User: The target is beta-hydroxyacyl-ACP dehydratase from Planctomycetales, possibly one domain of it.
Target sequence: MPPPLLYDLSTFDENSPLFDIEAIRQINPQRFEMEQLTAVLHVDTELNGVVGYKDITENEFWARGHMPGYPIMPGVVICEAMAQLAGFFARKFDLLGGDYIGFGGMDKVRFRAPVYPNSRLFLMAQCVSIRARKLATFQFQGIVNGEMVASGEMIGAAINRL
Starting binder, an 88-residue minibinder: MSLDRLAQLIKAAFKALREKLKDKDATARLVSLYLKGDQLVIFLRQPDGPDDDHYALRFNLDGDEDDPEVEPEDGPRAVRRRRRALRR

Predicted complex (target, then binder):
Amino acid sequence: MPPPLLYDLSTFDENSPLFDIEAIRQINPQRFEMEQLTAVLHVDTELNGVVGYKDITENEFWARGHMPGYPIMPGVVICEAMAQLAGFFARKFDLLGGDYIGFGGMDKVRFRAPVYPNSRLFLMAQCVSIRARKLATFQFQGIVNGEMVASGEMIGAAINRL
Amino acid sequence: MSLDRLAQLIKAAFKALREKLKDKDATARLVSLYLKGDQLVIFLRQPDGPDDDHYALRFNLDGDEDDPEVEPEDGPRAVRRRRRALRR
């Protein structure tokens, strides 16, 4: 049985993003080919959740090589997009101490269906624990056309600059 | 939406809640934000109130006015509880 959805996507107007790419760039450090987050639609500090999406195009950096003639979004790139969504929330709401947020690990990751170009990958993440402002664990879900395509947990870690 | 405009509307939401409560010293915490249609929806909660003491502030973005509708409304935890109850 798939896990329950973290949020009801029908709540949000996907065509009028709360945070567009310009706003995301003011918070997230990734640029160019590493920008894997198109929009943020909702932030929720009560359940510590965040909803956004990435538009998947034919011009993605992986499309030529993964796989030639049959582009499919790599599962690890889905995880990167999720990390950028979770990182956006953690930065915006100062969930962790330290100077930077590092990628601390992943658990229970499942890729449930392929993601193709010309689609919108909805991303949902929810912080389910924070330990001493040093580690934050997020549950995440990816949805395309109403179908859960990915789920799992990921860990953000506070890193101090020397 | 621009971050400057969003920040302005968040400040207006806190002011509107204080006016609704008739308490200029009322404190509140930002709970959630999203856009629906032409409205920005901001949820605020009083920090010492019960978990169901949430207010939705709805700003109409198709005009120049920053005068929101202010209504009590279930917060994210109550919505999740209701959604899970309907999953059968």
The structures and binding effects discussed here are all computed, reasonable guesses from a prediction model rather than measurements. The first round is L33N/R83M. L33, on the binder's strand 1, packs against the target's L18 and V43 and pairs backbone to backbone with V43. R83, on helix 2, uses its side chain to hydrogen-bond the backbone of the target's L5 and L6. True or false: this variant is predicted to bind less tightly than the best design so far.

Reply: True; it is predicted to bind much less tightly, so the starting design stays the best. The model settles on no reliable placement, so new contacts can't be read. A likely factor is polar asparagine replacing a greasy side chain beside L18 and V43, though R83M changed too.

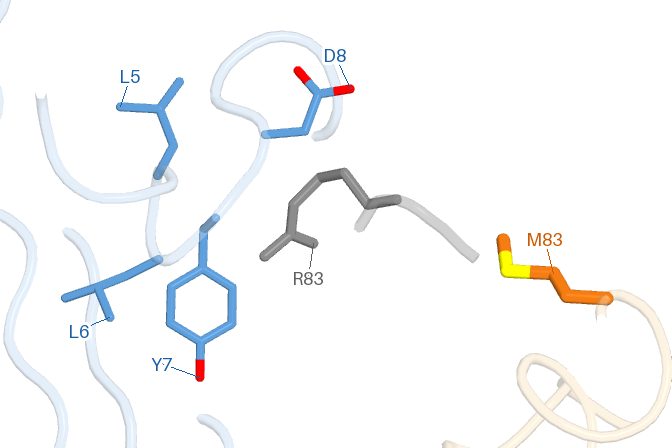
R83M modelled on the earlier design's pose, near the target's L5, L6, Y7 and D8 (old side chain gray, new one orange, target residues blue). Only one of the repeated predictions is pictured each time, with dashes for its possible hydrogen bonds; the description keeps to bonds found in a majority of the models.

User: Next is L3S/R87E. L3, on helix 1, packs on the target's F19, A23 and Q26. R87, near the end of helix 2, packs on the target's P4 and hydrogen-bonds the backbone of P2 through its side chain. Is predicted binding gained or reduced?

Reply: Neither; it is predicted to be about unchanged, and the substitutions are not carried forward. S3 swaps the packing for a hydrogen bond to Q26, while E87 only grazes P4. R77 also gains a side-chain hydrogen bond to the backbone of E46. These gains may offset the losses.

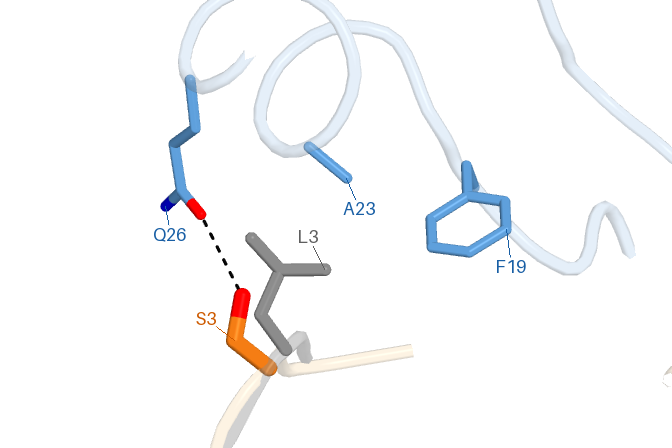
L3S beside the target's F19, A23 and Q26.

User: The third round is M1F/L33R. M1, in the binder's opening loop, lightly touches the target's P17, L18 and D20; L33 has the contacts already described. Characterise the predicted effect on binding.

Reply: Strongly unfavourable: predicted binding suffers badly, and the starting design remains the best. No dependable pose emerges. Arginine is long and charged where leucine met L18 and V43, which plausibly hurts, but M1F can't be ruled out as a contributor.

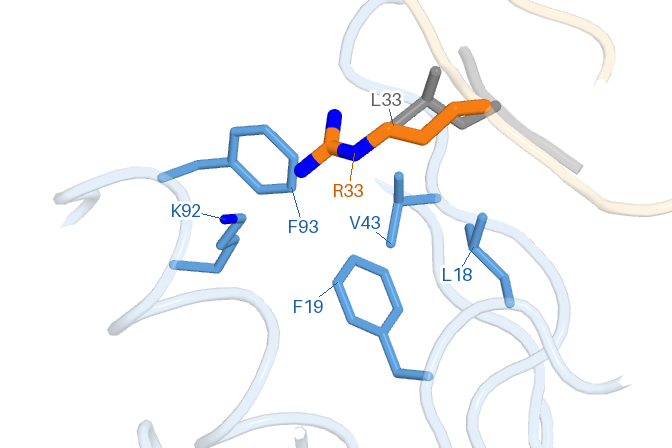
L33R modelled on the earlier design's pose, with the target's L18, F19, V43, K92 and F93.

User: Now L3I/L33I, which keeps both positions hydrophobic. L3 packs on the target's F19, A23 and Q26, and L33 on L18 and V43. Stronger or weaker predicted binding?

Reply: Weaker, by a large margin, so neither substitution is kept. I33 retains every contact L33 had, and I3 loses only A23. Elsewhere, S32 and P76 both leave the target's D44, for H42 and T11 respectively, and H54 stops packing on E46. The contacts don't account for so large a drop.

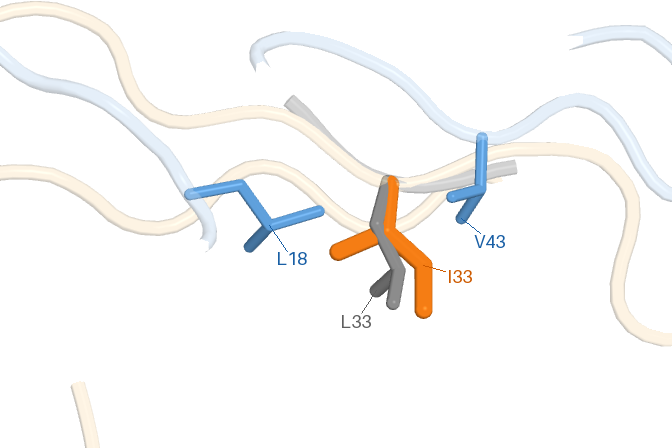
L33I against the target's L18 and V43.

User: The next round is V31K/D51Y. V31, on strand 1, hydrogen-bonds the target's T45 through its backbone and packs on E46. D51, on strand 3, has no steady target contact. True or false: the variant is predicted to bind less tightly than the best design so far.

Reply: True; it is predicted to bind less tightly, and the starting design stands. K31 does form salt bridges with the target's D44 and E46, as opposite charges should, while Y51 still touches nothing steadily. But K36 loses its hydrogen bond to the backbone of S10, H54 its packing on E46, and P76 its packing on D44. Those losses may outweigh the new charge pairs.

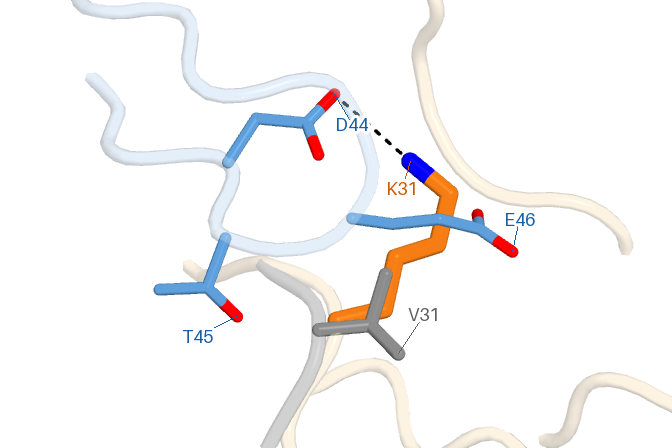
V31K near the target's D44, T45 and E46.

User: Then L33M/R77W. L33 packs on the target's L18 and V43. R77, on helix 2, forms a salt bridge with E46, packs on E46 and L47, and hydrogen-bonds E46 through its backbone. Is predicted binding gained or reduced?

Reply: Reduced, so the best design so far is unchanged. M33 keeps V43 but no longer packs on L18. W77 packs on D44, E46 and L47 and hydrogen-bonds D44, while neighbouring P76 leaves those three residues for T11. Tryptophan has no charge to pair with E46, a plausible cost, though the two substitutions aren't separated.

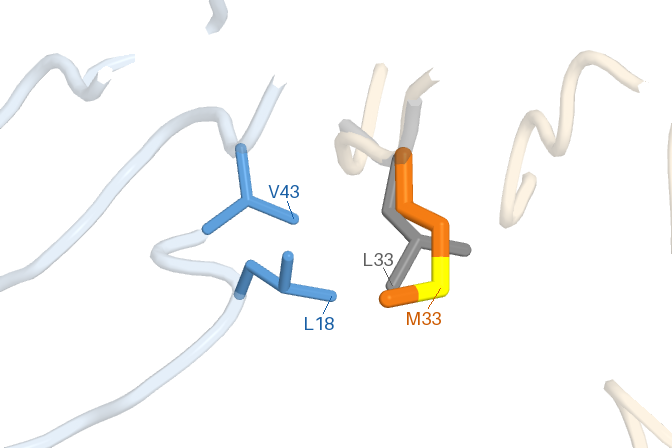
L33M beside the target's L18 and V43.

User: Next comes V31I/K36I. V31 hydrogen-bonds T45 through its backbone and packs on E46. K36, at the end of strand 1, packs on the target's T11, and its side chain hydrogen-bonds the backbone of S10. Characterise the predicted effect.

Reply: Very unfavourable: binding is predicted to fall sharply, and the starting design holds. The pose is too uncertain to compare contacts. Isoleucine at 36 cannot make lysine's side-chain hydrogen bond, but nothing here shows whether that, or the mild V31I change, is responsible.

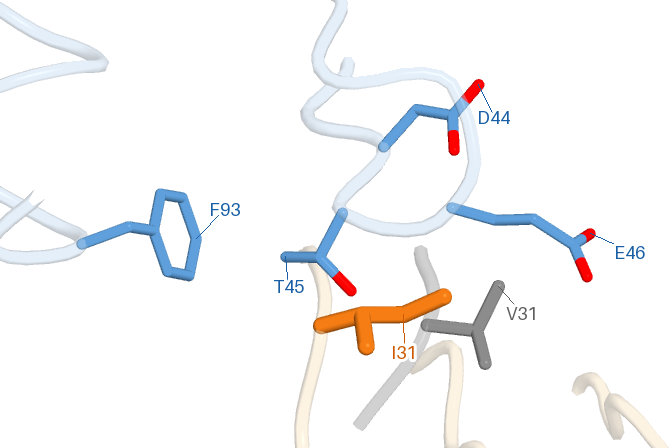
V31I modelled on the earlier design's pose, with the target's D44, T45, E46 and F93.

User: The following round is R29L/R80K. R29, on strand 1, only brushes the target's T45; R80, on helix 2, packs on L47. Pick the word for predicted binding: stronger or weaker?

Reply: Weaker, and by a lot; both substitutions are dropped. Neither new residue has a steady target contact. H54 loses its packing on E46, and P76 trades D44 and E46 for T11 and H42. Lysine keeps the charge at 80 but has a slimmer end than arginine, perhaps too little to cover L47.

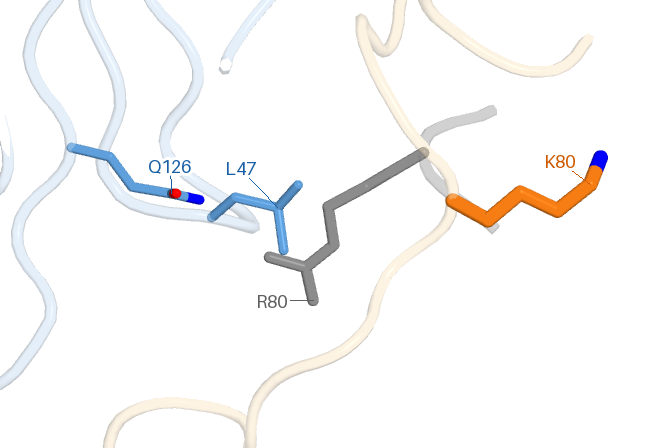
R80K near the target's L47 and Q126.

User: Now L6V/S32D. L6, on helix 1, packs on the target's L18 and F19. S32, on strand 1, packs on D44. True or false: this variant is predicted to bind less tightly than the best design so far.

Reply: True; predicted binding is far less tight, and the starting design stays in front. The model gives no trustworthy pose. Aspartate puts a negative charge beside the target's own negative D44, a likely source of repulsion, while the smaller valine may also fill less space by L18 and F19.

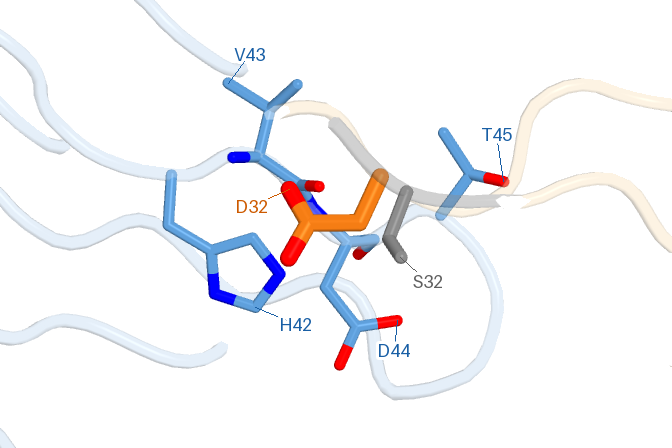
S32D modelled on the earlier design's pose, with the target's H42, V43, D44 and T45.

User: Next, L35I/P76L. L35, on strand 1, packs on the target's S16 and L18 and pairs its backbone with D13. P76, at the start of helix 2, packs on D44, E46 and L47. Is predicted binding gained or reduced?

Reply: Reduced; neither substitution carries forward. I35 keeps all of L35's contacts, but L76 merely grazes E46. R77 loses its salt bridge to and packing on E46, while R80 picks up a salt bridge there. The lost contacts around 76 and 77 are the likelier explanation, though the pair was tested only together.

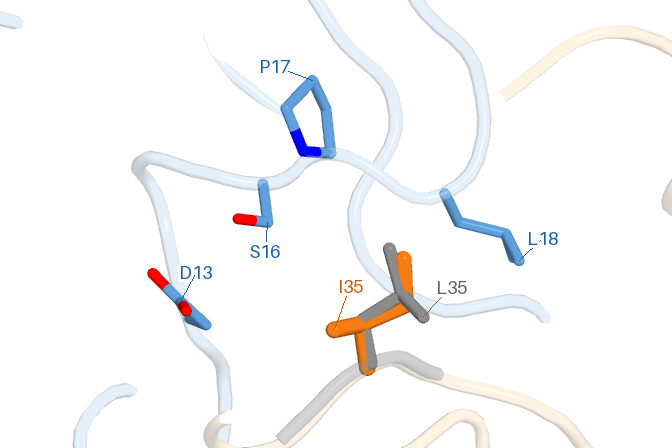
L35I beside the target's D13, S16, P17 and L18.

User: Another pair touches two of the same positions: L3M/L35H. L3 packs on the target's F19, A23 and Q26, and L35 on S16 and L18. Characterise the predicted effect on binding.

Reply: Strongly unfavourable: binding is predicted to suffer greatly, so the best design so far remains the start. M3 still packs on F19 and A23 but leaves Q26. H35 keeps the backbone pairing with D13 and adds a side-chain hydrogen bond to the backbone of S16, yet no longer packs on L18. Polar histidine probably suits that greasy neighbour less well than leucine.

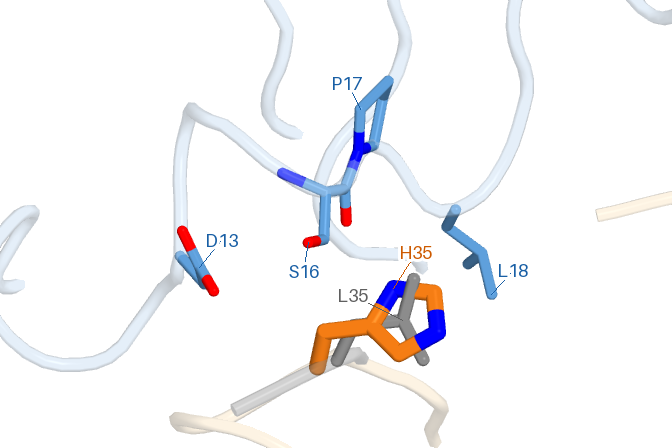
L35H near the target's D13, S16, P17 and L18.

User: Then L40Q/R77T. L40, on strand 2, just touches the target's L18. R77 makes the salt bridge with E46 and packs on E46 and L47. Stronger or weaker predicted binding?

Reply: Weaker, much weaker, and the starting design is kept. No firm pose is available. Threonine is short and uncharged, so it can't replace the salt bridge to E46; that is a reasonable suspect, but L40Q may contribute.

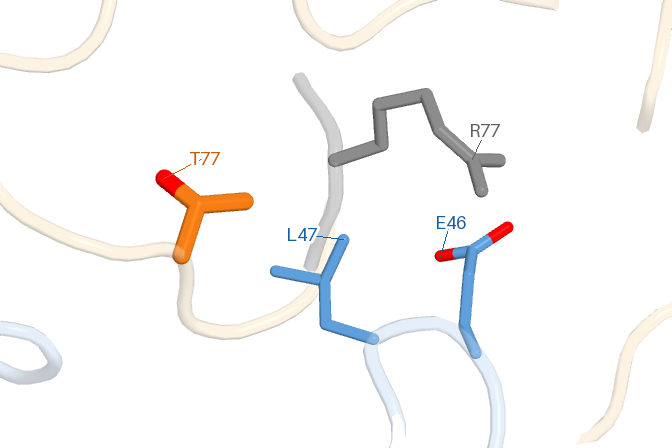
R77T modelled on the earlier design's pose, with the target's E46 and L47.

User: The next round is K36R/R84P. K36 packs on the target's T11 and hydrogen-bonds the backbone of S10 through its side chain. R84, on helix 2, has no steady target contact. True or false: the variant is predicted to bind less tightly than the best design so far.

Reply: True; it is predicted to bind less tightly, and both substitutions are set aside. R36 hydrogen-bonds the backbone of S10 and T11, and P84 touches nothing steadily, yet the whole binder shifts. L3 reaches I27 and G37's backbone bonds to S16, but P76 gives up D44, E46 and L47 for T11. Proline often disturbs a helix, which may explain the shift.

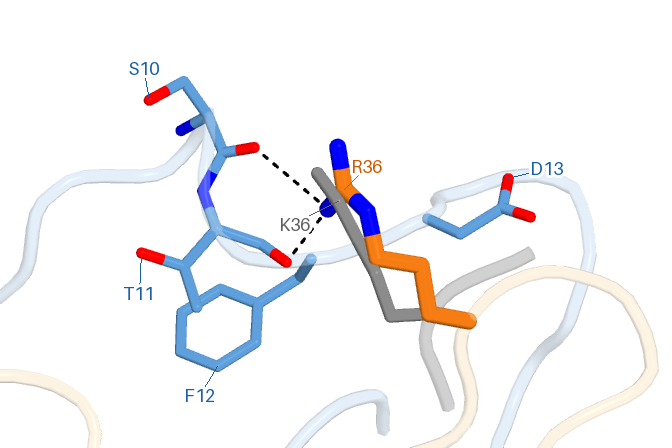
K36R near the target's S10, T11, F12 and D13.

User: Now L33I/P76V. L33 packs on the target's L18 and V43; P76 packs on D44, E46 and L47. Is predicted binding gained or reduced?

Reply: Reduced, severely, leaving the starting design as the best. The pose is unreliable, so the contacts offer no explanation. Both new residues are hydrophobic, so a loss of greasy character alone doesn't explain it either.

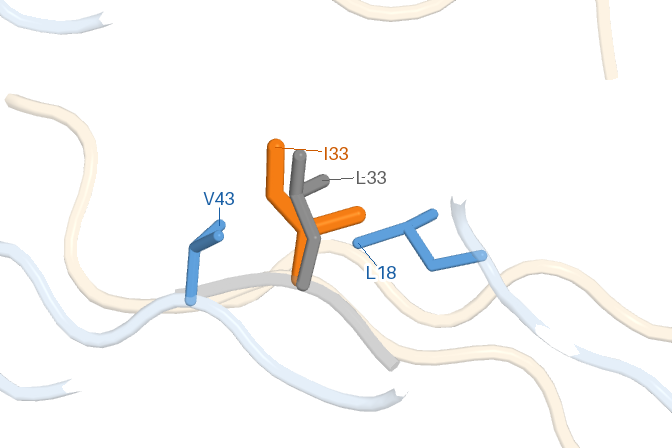
L33I beside the target's L18 and V43.

User: Next is L33M/N60R. L33 again starts from its packing on L18 and V43 and its backbone pairing with V43. N60, on strand 3, has no steady contact with the target. Characterise the predicted effect.

Reply: Favourable: predicted binding improves, and L33M/N60R becomes the best design so far. M33 keeps the backbone pairing and packing with V43 but gives up L18, and R60 still has no steady target contact. The contacts don't explain the gain, and the pair can't be credited separately.

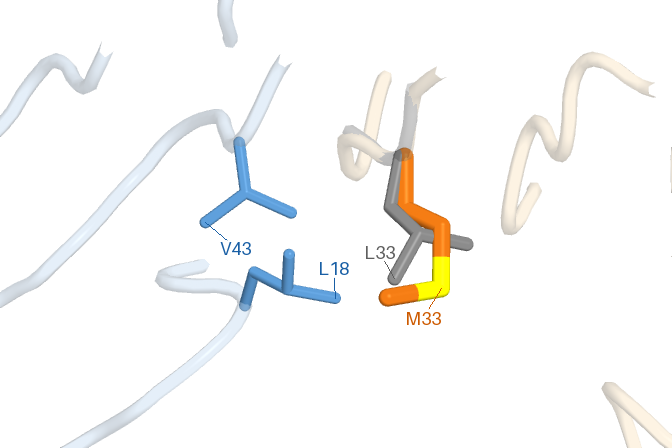
L33M against the target's L18 and V43.

User: On top of L33M/N60R comes K36N/R83F. In this design K36 packs on the target's T11 and its side chain hydrogen-bonds the backbone of S10 and T11. R83's side chain hydrogen-bonds the backbone of L5. Stronger or weaker predicted binding?

Reply: Stronger, so K36N/R83F joins L33M/N60R in the best design. N36 only skims D13, but F83 packs on the target's L5, Y7 and D8. L3 adds I27, G37's backbone bonds to S16, and R80 hydrogen-bonds Q126; Y34 loses T11 and L35 its backbone pairing with D13. Phenylalanine's aromatic, greasy surface probably suits L5 and Y7, though K36N changed alongside it.

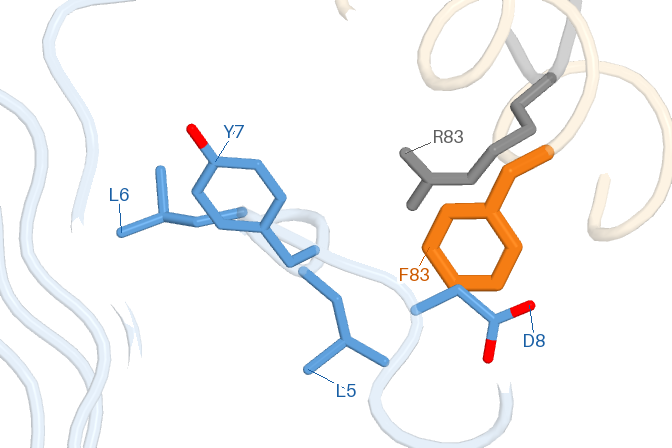
R83F near the target's L5, L6, Y7 and D8.

User: Which design finishes as the overall best?

Reply: The one carrying L33M, N60R, K36N and R83F. It is confidently modelled and predicted to bind far more tightly than the start.
Final binder sequence: MSLDRLAQLIKAAFKALREKLKDKDATARLVSMYLNGDQLVIFLRQPDGPDDDHYALRFRLDGDEDDPEVEPEDGPRAVRRRFRALRR

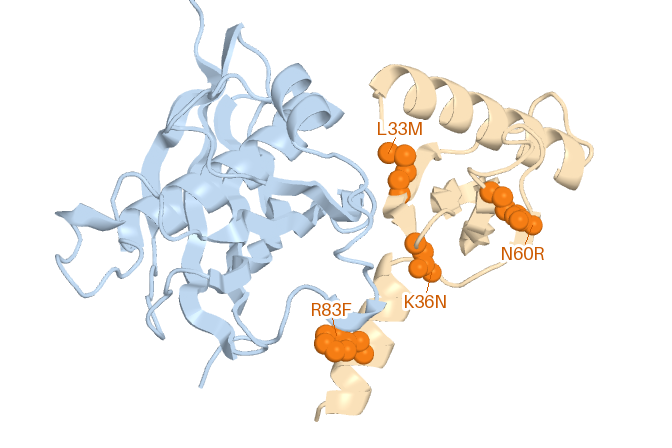
The whole final complex, with the target pale blue, the binder pale orange and the changed side chains as orange spheres.

User: What does this target want from a binder?

Reply: The predictions favor a strand 1 that pairs with the target's V43 and T45, and hydrophobic side chains facing its L18 and F19. At 33, methionine appears in both successful backgrounds, though it also appears in a weaker pair with R77W; asparagine, arginine and isoleucine all sit in much weaker pairs. Leucine at 6 and 35 is the safer choice. Position 3 is more forgiving, since serine there, paired with R87E, comes out level.

Around the target's acidic D44 and E46, keep R77 and P76, whose replacements all fall in weaker variants, and avoid adding negative charge at 32. Positive charge is no guarantee, as V31K shows. R80 is best left as arginine, which packs on L47 and, in the final design, also reaches Q126.

At 83, an aromatic side chain looks promising against L5 and Y7. K36 seems dispensable at least alongside R83F, even though its other replacements sit in weaker pairs. Avoid proline at 84 as a precaution. Most of these substitutions were tested in pairs, so each lesson is a lead for single-substitution tests, not a settled rule.